# Antibody Fv variants against a bacterial DUF2442 protein

The target was a bacterial DUF2442 domain-containing protein, or possibly one domain of it. Its binding site combined hydrophobic patches, an acidic stretch of strand and the C-terminus.

Target sequence: MNTLISAEAKAQEVKITNEDLIVTLIDSREIKIPLVWFPKLFHATKAQRKKFRFIGNGIGIHWPSIDEDLSVPALLRI

Starting Fv: VH: QVQLVQSGAEVKKPGSSVKVSCKASGGTFSRNVISWVRQAPGQGLEYLGEVAVISGIINYNKKFKGRVTITADKSTSTAYMELSSLRSEDTAVYYCARISPGYSYGNFYIDYWGQGTMVTVSS VL: DVVMTQSPLSLPVTLGQPASISCRSSQSFQYSFMLKLFNWFQQRPGQSPRRLIYKVSNRFSGVPDRFSGSGSGTDFTLKISRVEAEDVGVYYCMQSFLLPLTFGQGTKLEIK

Predicted complex (target, then binder):
Amino acid sequence: MNTLISAEAKAQEVKITNEDLIVTLIDSREIKIPLVWFPKLFHATKAQRKKFRFIGNGIGIHWPSIDEDLSVPALLRI
Amino acid sequence: QVQLVQSGAEVKKPGSSVKVSCKASGGTFSRNVISWVRQAPGQGLEYLGEVAVISGIINYNKKFKGRVTITADKSTSTAYMELSSLRSEDTAVYYCARISPGYSYGNFYIDYWGQGTMVTVSS
Amino acid sequence: DVVMTQSPLSLPVTLGQPASISCRSSQSFQYSFMLKLFNWFQQRPGQSPRRLIYKVSNRFSGVPDRFSGSGSGTDFTLKISRVEAEDVGVYYCMQSFLLPLTFGQGTKLEIK
Repeated sequence: MNTLISAEAKAQEVKITNEDLIVTLIDSREIKIPLVWFPKLFHATKAQRKKFRFIGNGIGIHWPSIDEDLSVPALLRI
Repeated sequence: QVQLVQSGAEVKKPGSSVKVSCKASGGTFSRNVISWVRQAPGQGLEYLGEVAVISGIINYNKKFKGRVTITADKSTSTAYMELSSLRSEDTAVYYCARISPGYSYGNFYIDYWGQGTMVTVSS
Repeated sequence: DVVMTQSPLSLPVTLGQPASISCRSSQSFQYSFMLKLFNWFQQRPGQSPRRLIYKVSNRFSGVPDRFSGSGSGTDFTLKISRVEAEDVGVYYCMQSFLLPLTFGQGTKLEIK
């Protein structure tokens, strides 16, 4: 089994539903995590959730309006 | 109150295996990542691997080349680490450690450690 | 692997005096989210490690305010403003940004 986590754990797309944070990696894998695990995102408005940017070519995701930063490599550990 | 209680000390011969248990209480086991870290006598801390309990995702330190097997049993709130093909340099105290509630705050830090399990490998 | 290098490895201190422990990382914590993944632990003689500081500078509950942490980039510092007898032990820095988790070598603090 080849693991892609250690080599290129970078995001290319983020989607937030009412229930989930969904992160698409540059290798097309999709990570789906319950949104309640991220209280700042869970309590944010739809507009706040859409205002994000990728950091380090996708190793980080930053939401300026709620001061939330997520590590993509760390997300792959859950 | 969160507690991690590990199985008792073991004395093993080279070439055998050891399985250490780590029972969690006082919290929500399924939301935890249980990491395994060892400490050889008089030495520092070394990461072996971890299991994310709810997802079943397991990560291993490649240094051990498949000698480590990590599992979790939700029904007993217990994680296990098995180290095979034991050598004398595997003599160490083996700790389990919890990573939680870091998920709730977007952080990943160890908040509690087990009491440790001494494993002695001698011929 | 990310290498964490502590100095000094042995730190004898007079009671009531300050102590300072340095930790250097082989990789820069150049983004703010990485700082969430830098931690300090204390291991008293004969005990398991215990949590001390998370996110570079935040004390865990029950940690005395004489402990403080600082740093960014590759250089991090743990300070004890006035060493007490109960502070004897080994102090470790740790990064959890990349697997495997890696620790500094430890700094043994002792009363001289």

Numbering is sequential along each chain. Antibody residues carry VH or VL, and residues without a prefix belong to the target.

In the starting design, VH E50 formed a salt bridge with R77, and the heavy chain gathered around the terminal I78. VL Y31 and VL F33 covered I55 and I59, while VL K36 reached E68 and D69.

All structures were computed, and each mutation's effect was judged from a predicted interface score rather than measured. Each candidate was built on and compared with the template, the best design up to that point.

## VH G106S

VH G106, in CDR-H3, had no steady contact with the target. With serine there, the candidate ranked higher and became the template.

The serine hydrogen-bonded to E68, while VH Y105 gained packing against W37 and I78, and VH F108 against R77. Replacing a flexible glycine may have steadied the loop as well as supplying a polar contact.

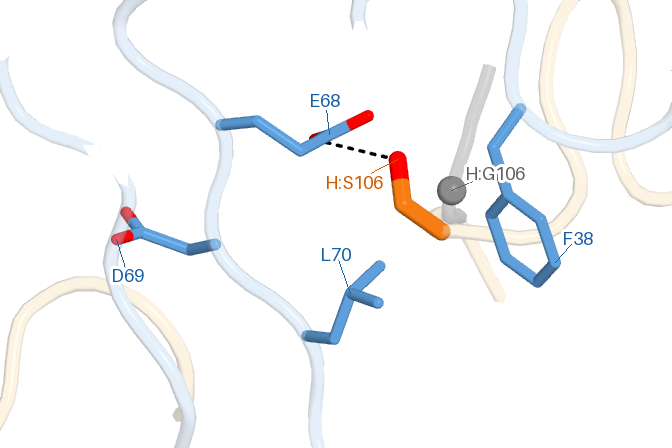
VH G106S is shown near F38, E68, D69 and L70, with the old side chain gray, the new one orange and target residues blue. Dashes in these pictures mark polar contacts in a single prediction; a bond that most other predictions lack is treated as absent in the text.

## VH F108L

Leucine replaced VH F108, a CDR-H3 residue that lay against A74, R77 and I78. The candidate was predicted to bind better, and the mutation was carried forward.

Leucine only grazed A74 and I78, so added contact did not explain the gain. A smaller hydrophobic side chain may have fitted more comfortably beside the target's C-terminus.

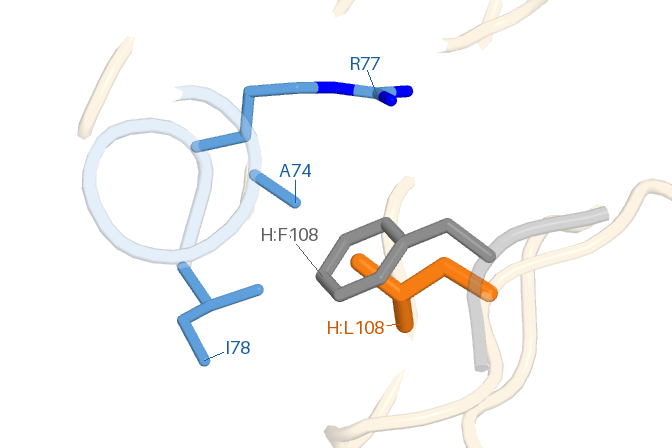
VH F108L is shown with A74, R77 and I78.

## VH G56L + VH L108Q

This candidate changed VH G56 in CDR-H2, which had no steady target contact, and VH L108, which brushed A74 and I78. It ranked far lower, and the template was kept.

The variant could not be placed confidently on the target, leaving its contacts unknown. Losing glycine's backbone freedom or putting a polar amide beside hydrophobic residues could have been responsible, but neither mutation was tested alone.

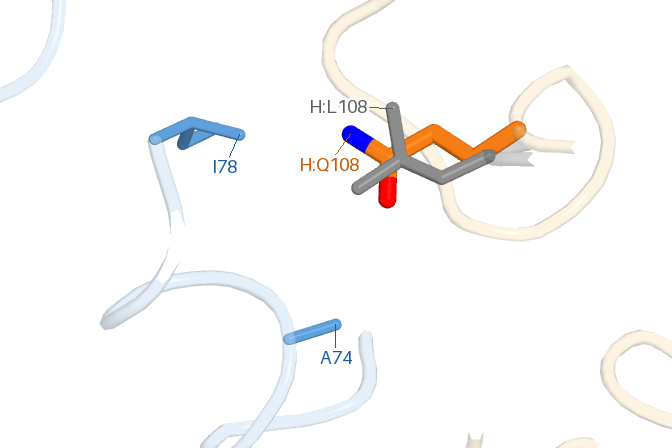
VH L108Q is shown near A74 and I78, with the variant superimposed on the template's pose.

## VH Y103D

VH Y103 in CDR-H3 made glancing contact with W37 and P39. Aspartate gave a better predicted binder, which became the template.

The new side chain only skimmed P39. Elsewhere, VH I57 settled against I78, while the VL S32 hydrogen bond to D69 and the VL K36 salt bridge with E68 disappeared. These mixed changes offered no clear explanation, though the aromatic ring appeared dispensable.

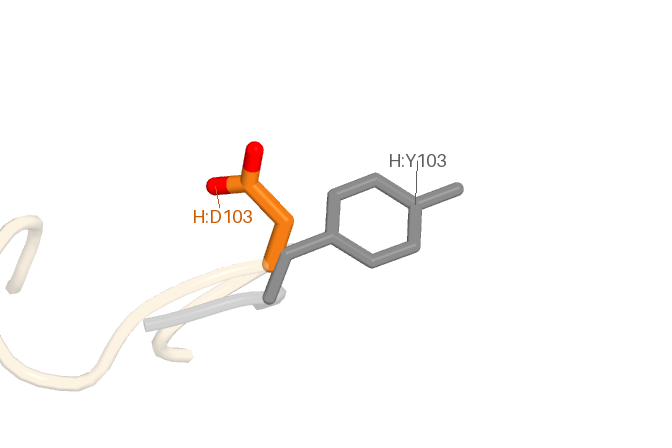
VH Y103D is shown with no target residue close enough to be drawn.

## VL K36N

VL K36 in CDR-L1, by then only lightly touching D69, was changed to asparagine. The ranking hardly moved, so lysine stayed.

Asparagine touched D69 just as lightly. VL S32 gained packing with D69 and VL F33 with L70, while VH I57 lost its packing with I78 and VL Y31 with G56. The gains and losses may have offset each other.

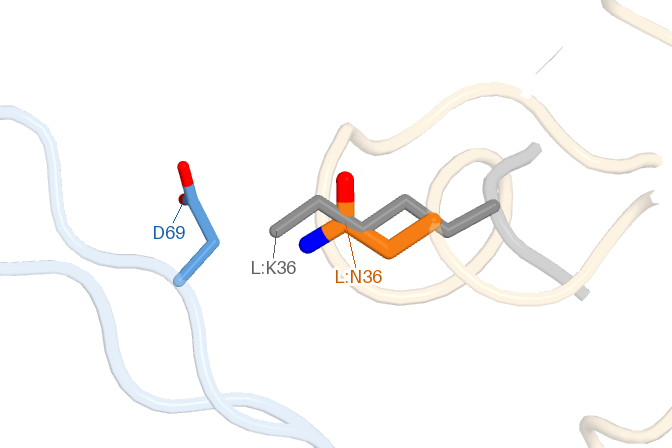
VL K36N is shown beside D69.

## VL S32T

Threonine replaced VL S32, another CDR-L1 residue in marginal contact with D69. The candidate was about level with the template and was not adopted.

The contact with D69 remained marginal, suggesting that the extra methyl group was tolerated but added little. The salt bridge between VL K36 and E68 returned without evident benefit.

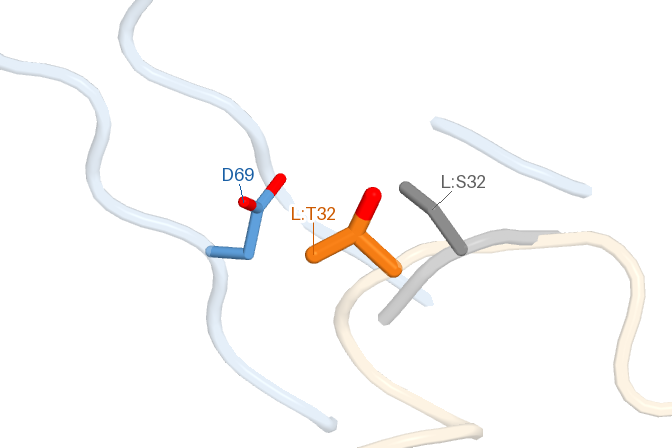
VL S32T is shown next to D69.

## VH N59V

VH N59 in CDR-H2 brushed L76 and R77. Its mutation to valine was predicted to make binding far worse and was discarded.

Valine packed against I5, VH A52 met I78, and the polar links from VL S32 to D69 and VL K36 to E68 reappeared. These added contacts did not account for the drop. One possibility was that valine, which branches close to the backbone, suited the local structure poorly.

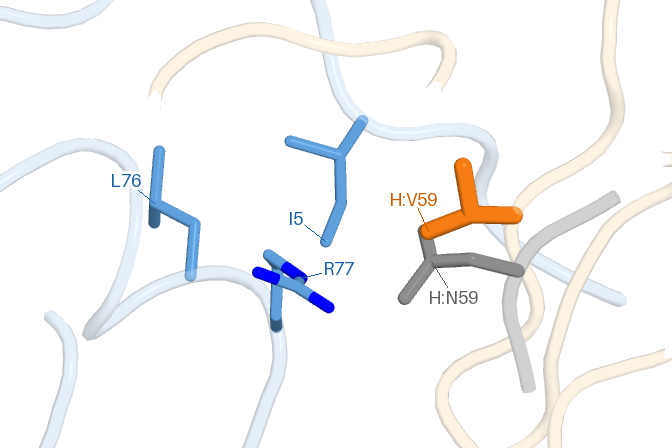
VH N59V is shown with I5, L76 and R77.

## VH I57W

VH I57, the CDR-H2 residue resting on I78, was enlarged to tryptophan. The result was far inferior by the score, and isoleucine was retained.

Tryptophan lay against N2, T3 and R77 instead. VH A52 gained packing with I78 and VL S32 a hydrogen bond to D69, but VL F97 lost its packing with I59. The bulky ring may have shifted how the whole Fv sat.

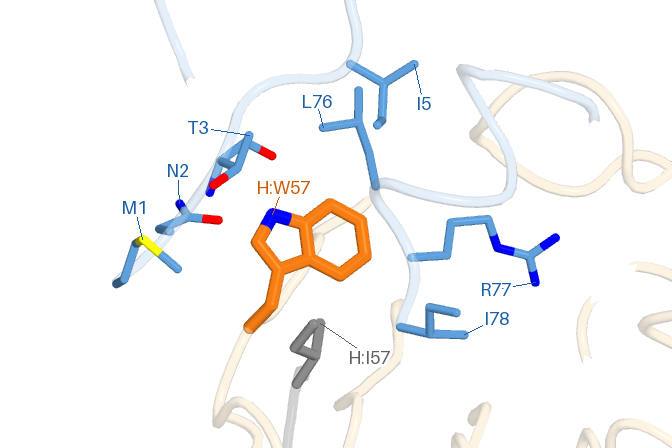
VH I57W is shown among target residues including N2, T3, R77 and I78.

## VH I54E + VH S104F

Glutamate replaced VH I54 in CDR-H2, which packed against W37, and phenylalanine replaced VH S104 in CDR-H3, which grazed W37, F38, P39 and E68. The pair made a much poorer predicted binder and was dropped.

Glutamate still lay against W37, while phenylalanine kept only a faint contact with that residue. VH A52 replaced VH I57 against I78, and VH L108 packed with A74. A charge against the tryptophan ring or excess bulk in CDR-H3 might have been costly, but their effects could not be separated.

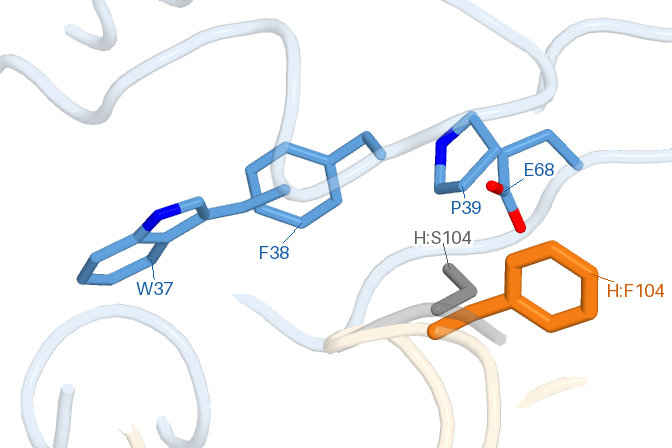
VH S104F is shown with W37, F38, P39 and E68.

## VL L101Q

VL L101 in CDR-L3, which just reached R77, became glutamine. This candidate ranked worse, leaving the template unchanged.

Glutamine made similarly slight contact with R77. VH A52 again took over from VH I57 at I78, and VL S32 hydrogen-bonded to D69. The contacts gave no clear cause, although leucine may have provided hydrophobic support within the Fv.

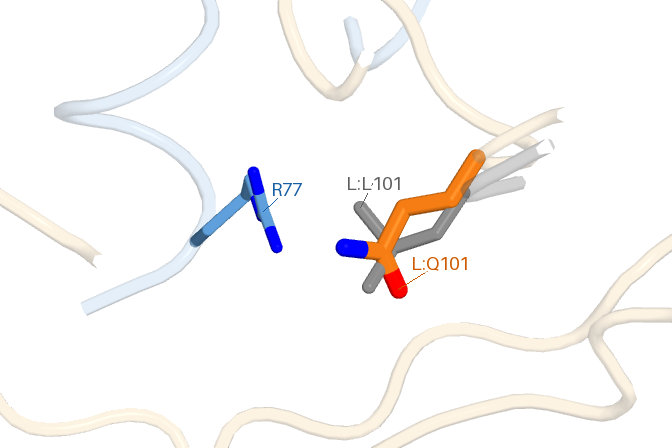
VL L101Q is shown beside R77.

## VH V33I + VL L37F

Two hydrophobic residues were enlarged: VH V33 in CDR-H1, which grazed I78, and VL L37 in CDR-L1, which grazed S71. The candidate was superior by the score, and both mutations entered the template.

VH I33 lightly touched R77 and I78, while VL F37 packed against S71 and A74. The larger side chains plausibly filled spare room at the interface. The light-chain contacts changed more, but neither mutation could be credited alone.

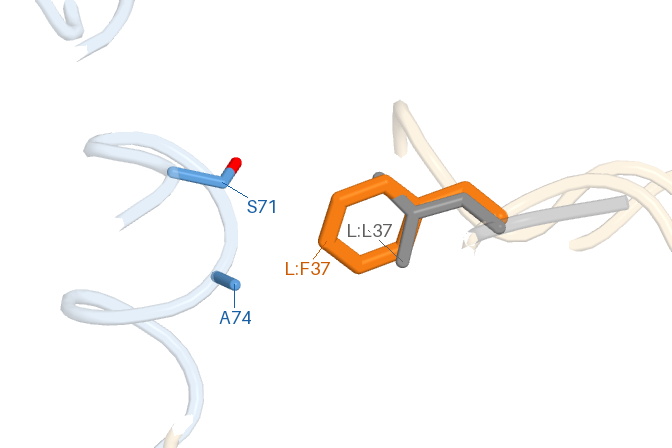
VL L37F is shown with S71 and A74.

## VH I54V

VH I54, still against W37, was shortened to valine. Predicted binding was about the same, and the template kept isoleucine.

Valine preserved the packing with W37, and VH L108 gained packing with I78. A slightly smaller hydrophobic side chain was apparently enough to cover the tryptophan.

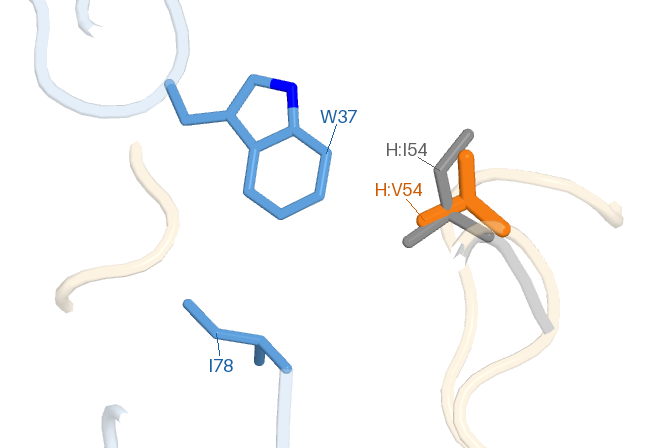
VH I54V is shown with W37 and I78.

## VH N59L

In this template, VH N59 made faint contacts with N2, T3, I5, L76 and R77. A leucine there ranked about equally and was not carried forward.

Leucine packed against R77, whose side chain has a nonpolar stem. Its tolerance suggested that hydrophobicity alone had not been valine's problem, although the two were tested on different templates.

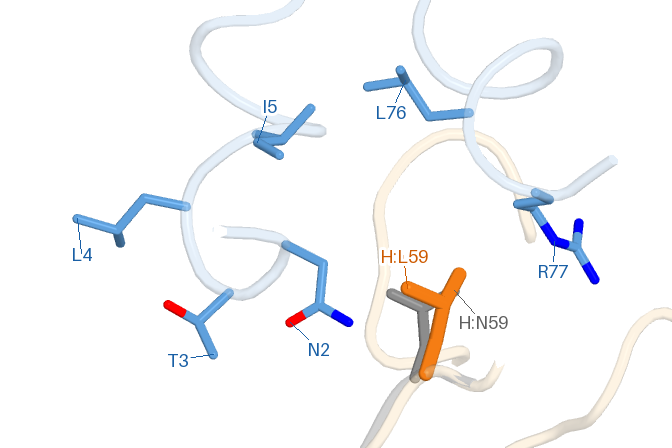
VH N59L is shown with N2, T3, L4, I5, L76 and R77.

## VH E50Y

Tyrosine replaced VH E50, the CDR-H2 residue that formed the salt bridge with R77. The candidate was predicted to bind worse, so glutamate stayed.

Tyrosine packed against R77 and hydrogen-bonded to its backbone. VL F97 gained a backbone hydrogen bond to R77 but gave way to VL Y31 at I59, and VL L98 lost its packing with P73. The new neutral contacts probably could not make up for the lost charge pairing.

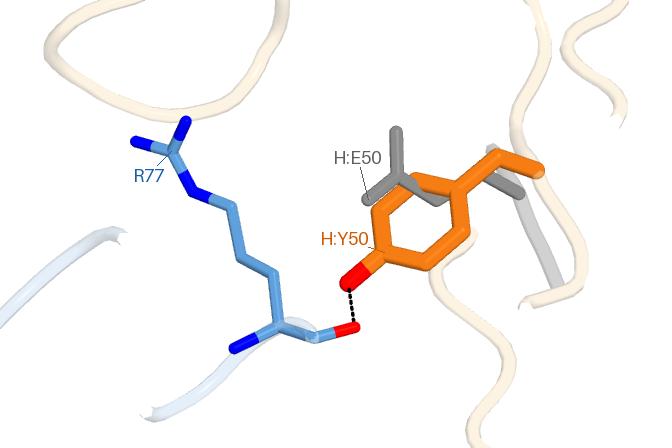
VH E50Y is shown next to R77.

## VH N59E

VH N59, loosely touching N2, T3, I5, L76 and R77, was changed to glutamate. The candidate roughly tied with the template, which was retained.

Glutamate only brushed L76 and formed no salt bridge with R77. The added charge apparently found no useful partner.

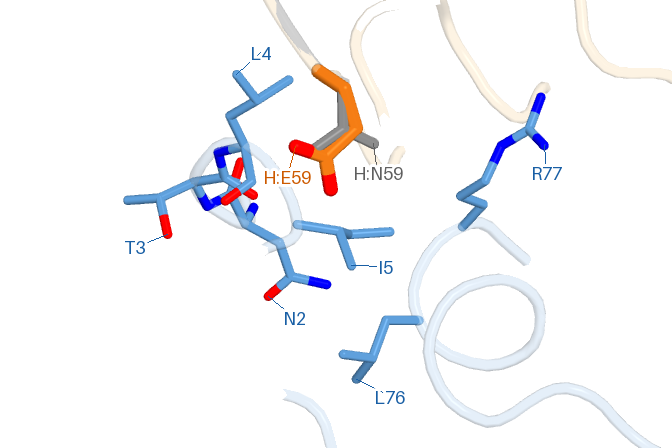
VH N59E is shown with N2, T3, L4, I5, L76 and R77.

## VH V33I + VH Y103D + VH G106S + VH F108L + VL L37F

The best design overall carried these five mutations. It ranked far higher than the start, and its interface was predicted with confidence.

Final Fv: VH: QVQLVQSGAEVKKPGSSVKVSCKASGGTFSRNIISWVRQAPGQGLEYLGEVAVISGIINYNKKFKGRVTITADKSTSTAYMELSSLRSEDTAVYYCARISPGDSYSNLYIDYWGQGTMVTVSS VL: DVVMTQSPLSLPVTLGQPASISCRSSQSFQYSFMLKFFNWFQQRPGQSPRRLIYKVSNRFSGVPDRFSGSGSGTDFTLKISRVEAEDVGVYYCMQSFLLPLTFGQGTKLEIK

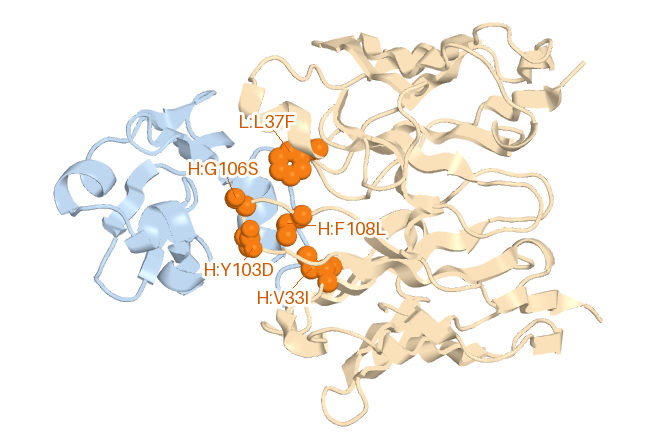
The final complex is shown with the target pale blue, the Fv pale orange and side chains that differ from the start as orange spheres.

## What the predictions favored

The modelled interface centered on R77 and I78. The predictions favored glutamate over tyrosine at VH 50, opposite R77, which also met the backbone of VL S96 and the side chain of VL L99. VH I57 packed against I78, and VH S55 hydrogen-bonded to the I78 backbone.

Hydrophobic and aromatic side chains carried much of the rest. VH I54 and VH Y105 covered W37, VL Y31 and VL F33 covered the patch around I55, and VL F97 and VL L98 met P73. VH I33 and VL F37 were favored as a pair. In CDR-H3, the predictions preferred aspartate at VH 103, leucine at VH 108 and serine at VH 106, which in the final model lay against F38.

The predictions disfavored tryptophan at VH 57, valine at VH 59 and glutamine at VL 101, along with VH G56L + VH L108Q and VH I54E + VH S104F. Extra polar contacts from CDR-L1 to E68 and D69 did not track with rank. Overall, they favored keeping the salt bridge to R77 and surrounding it with hydrophobic side chains sized to fit.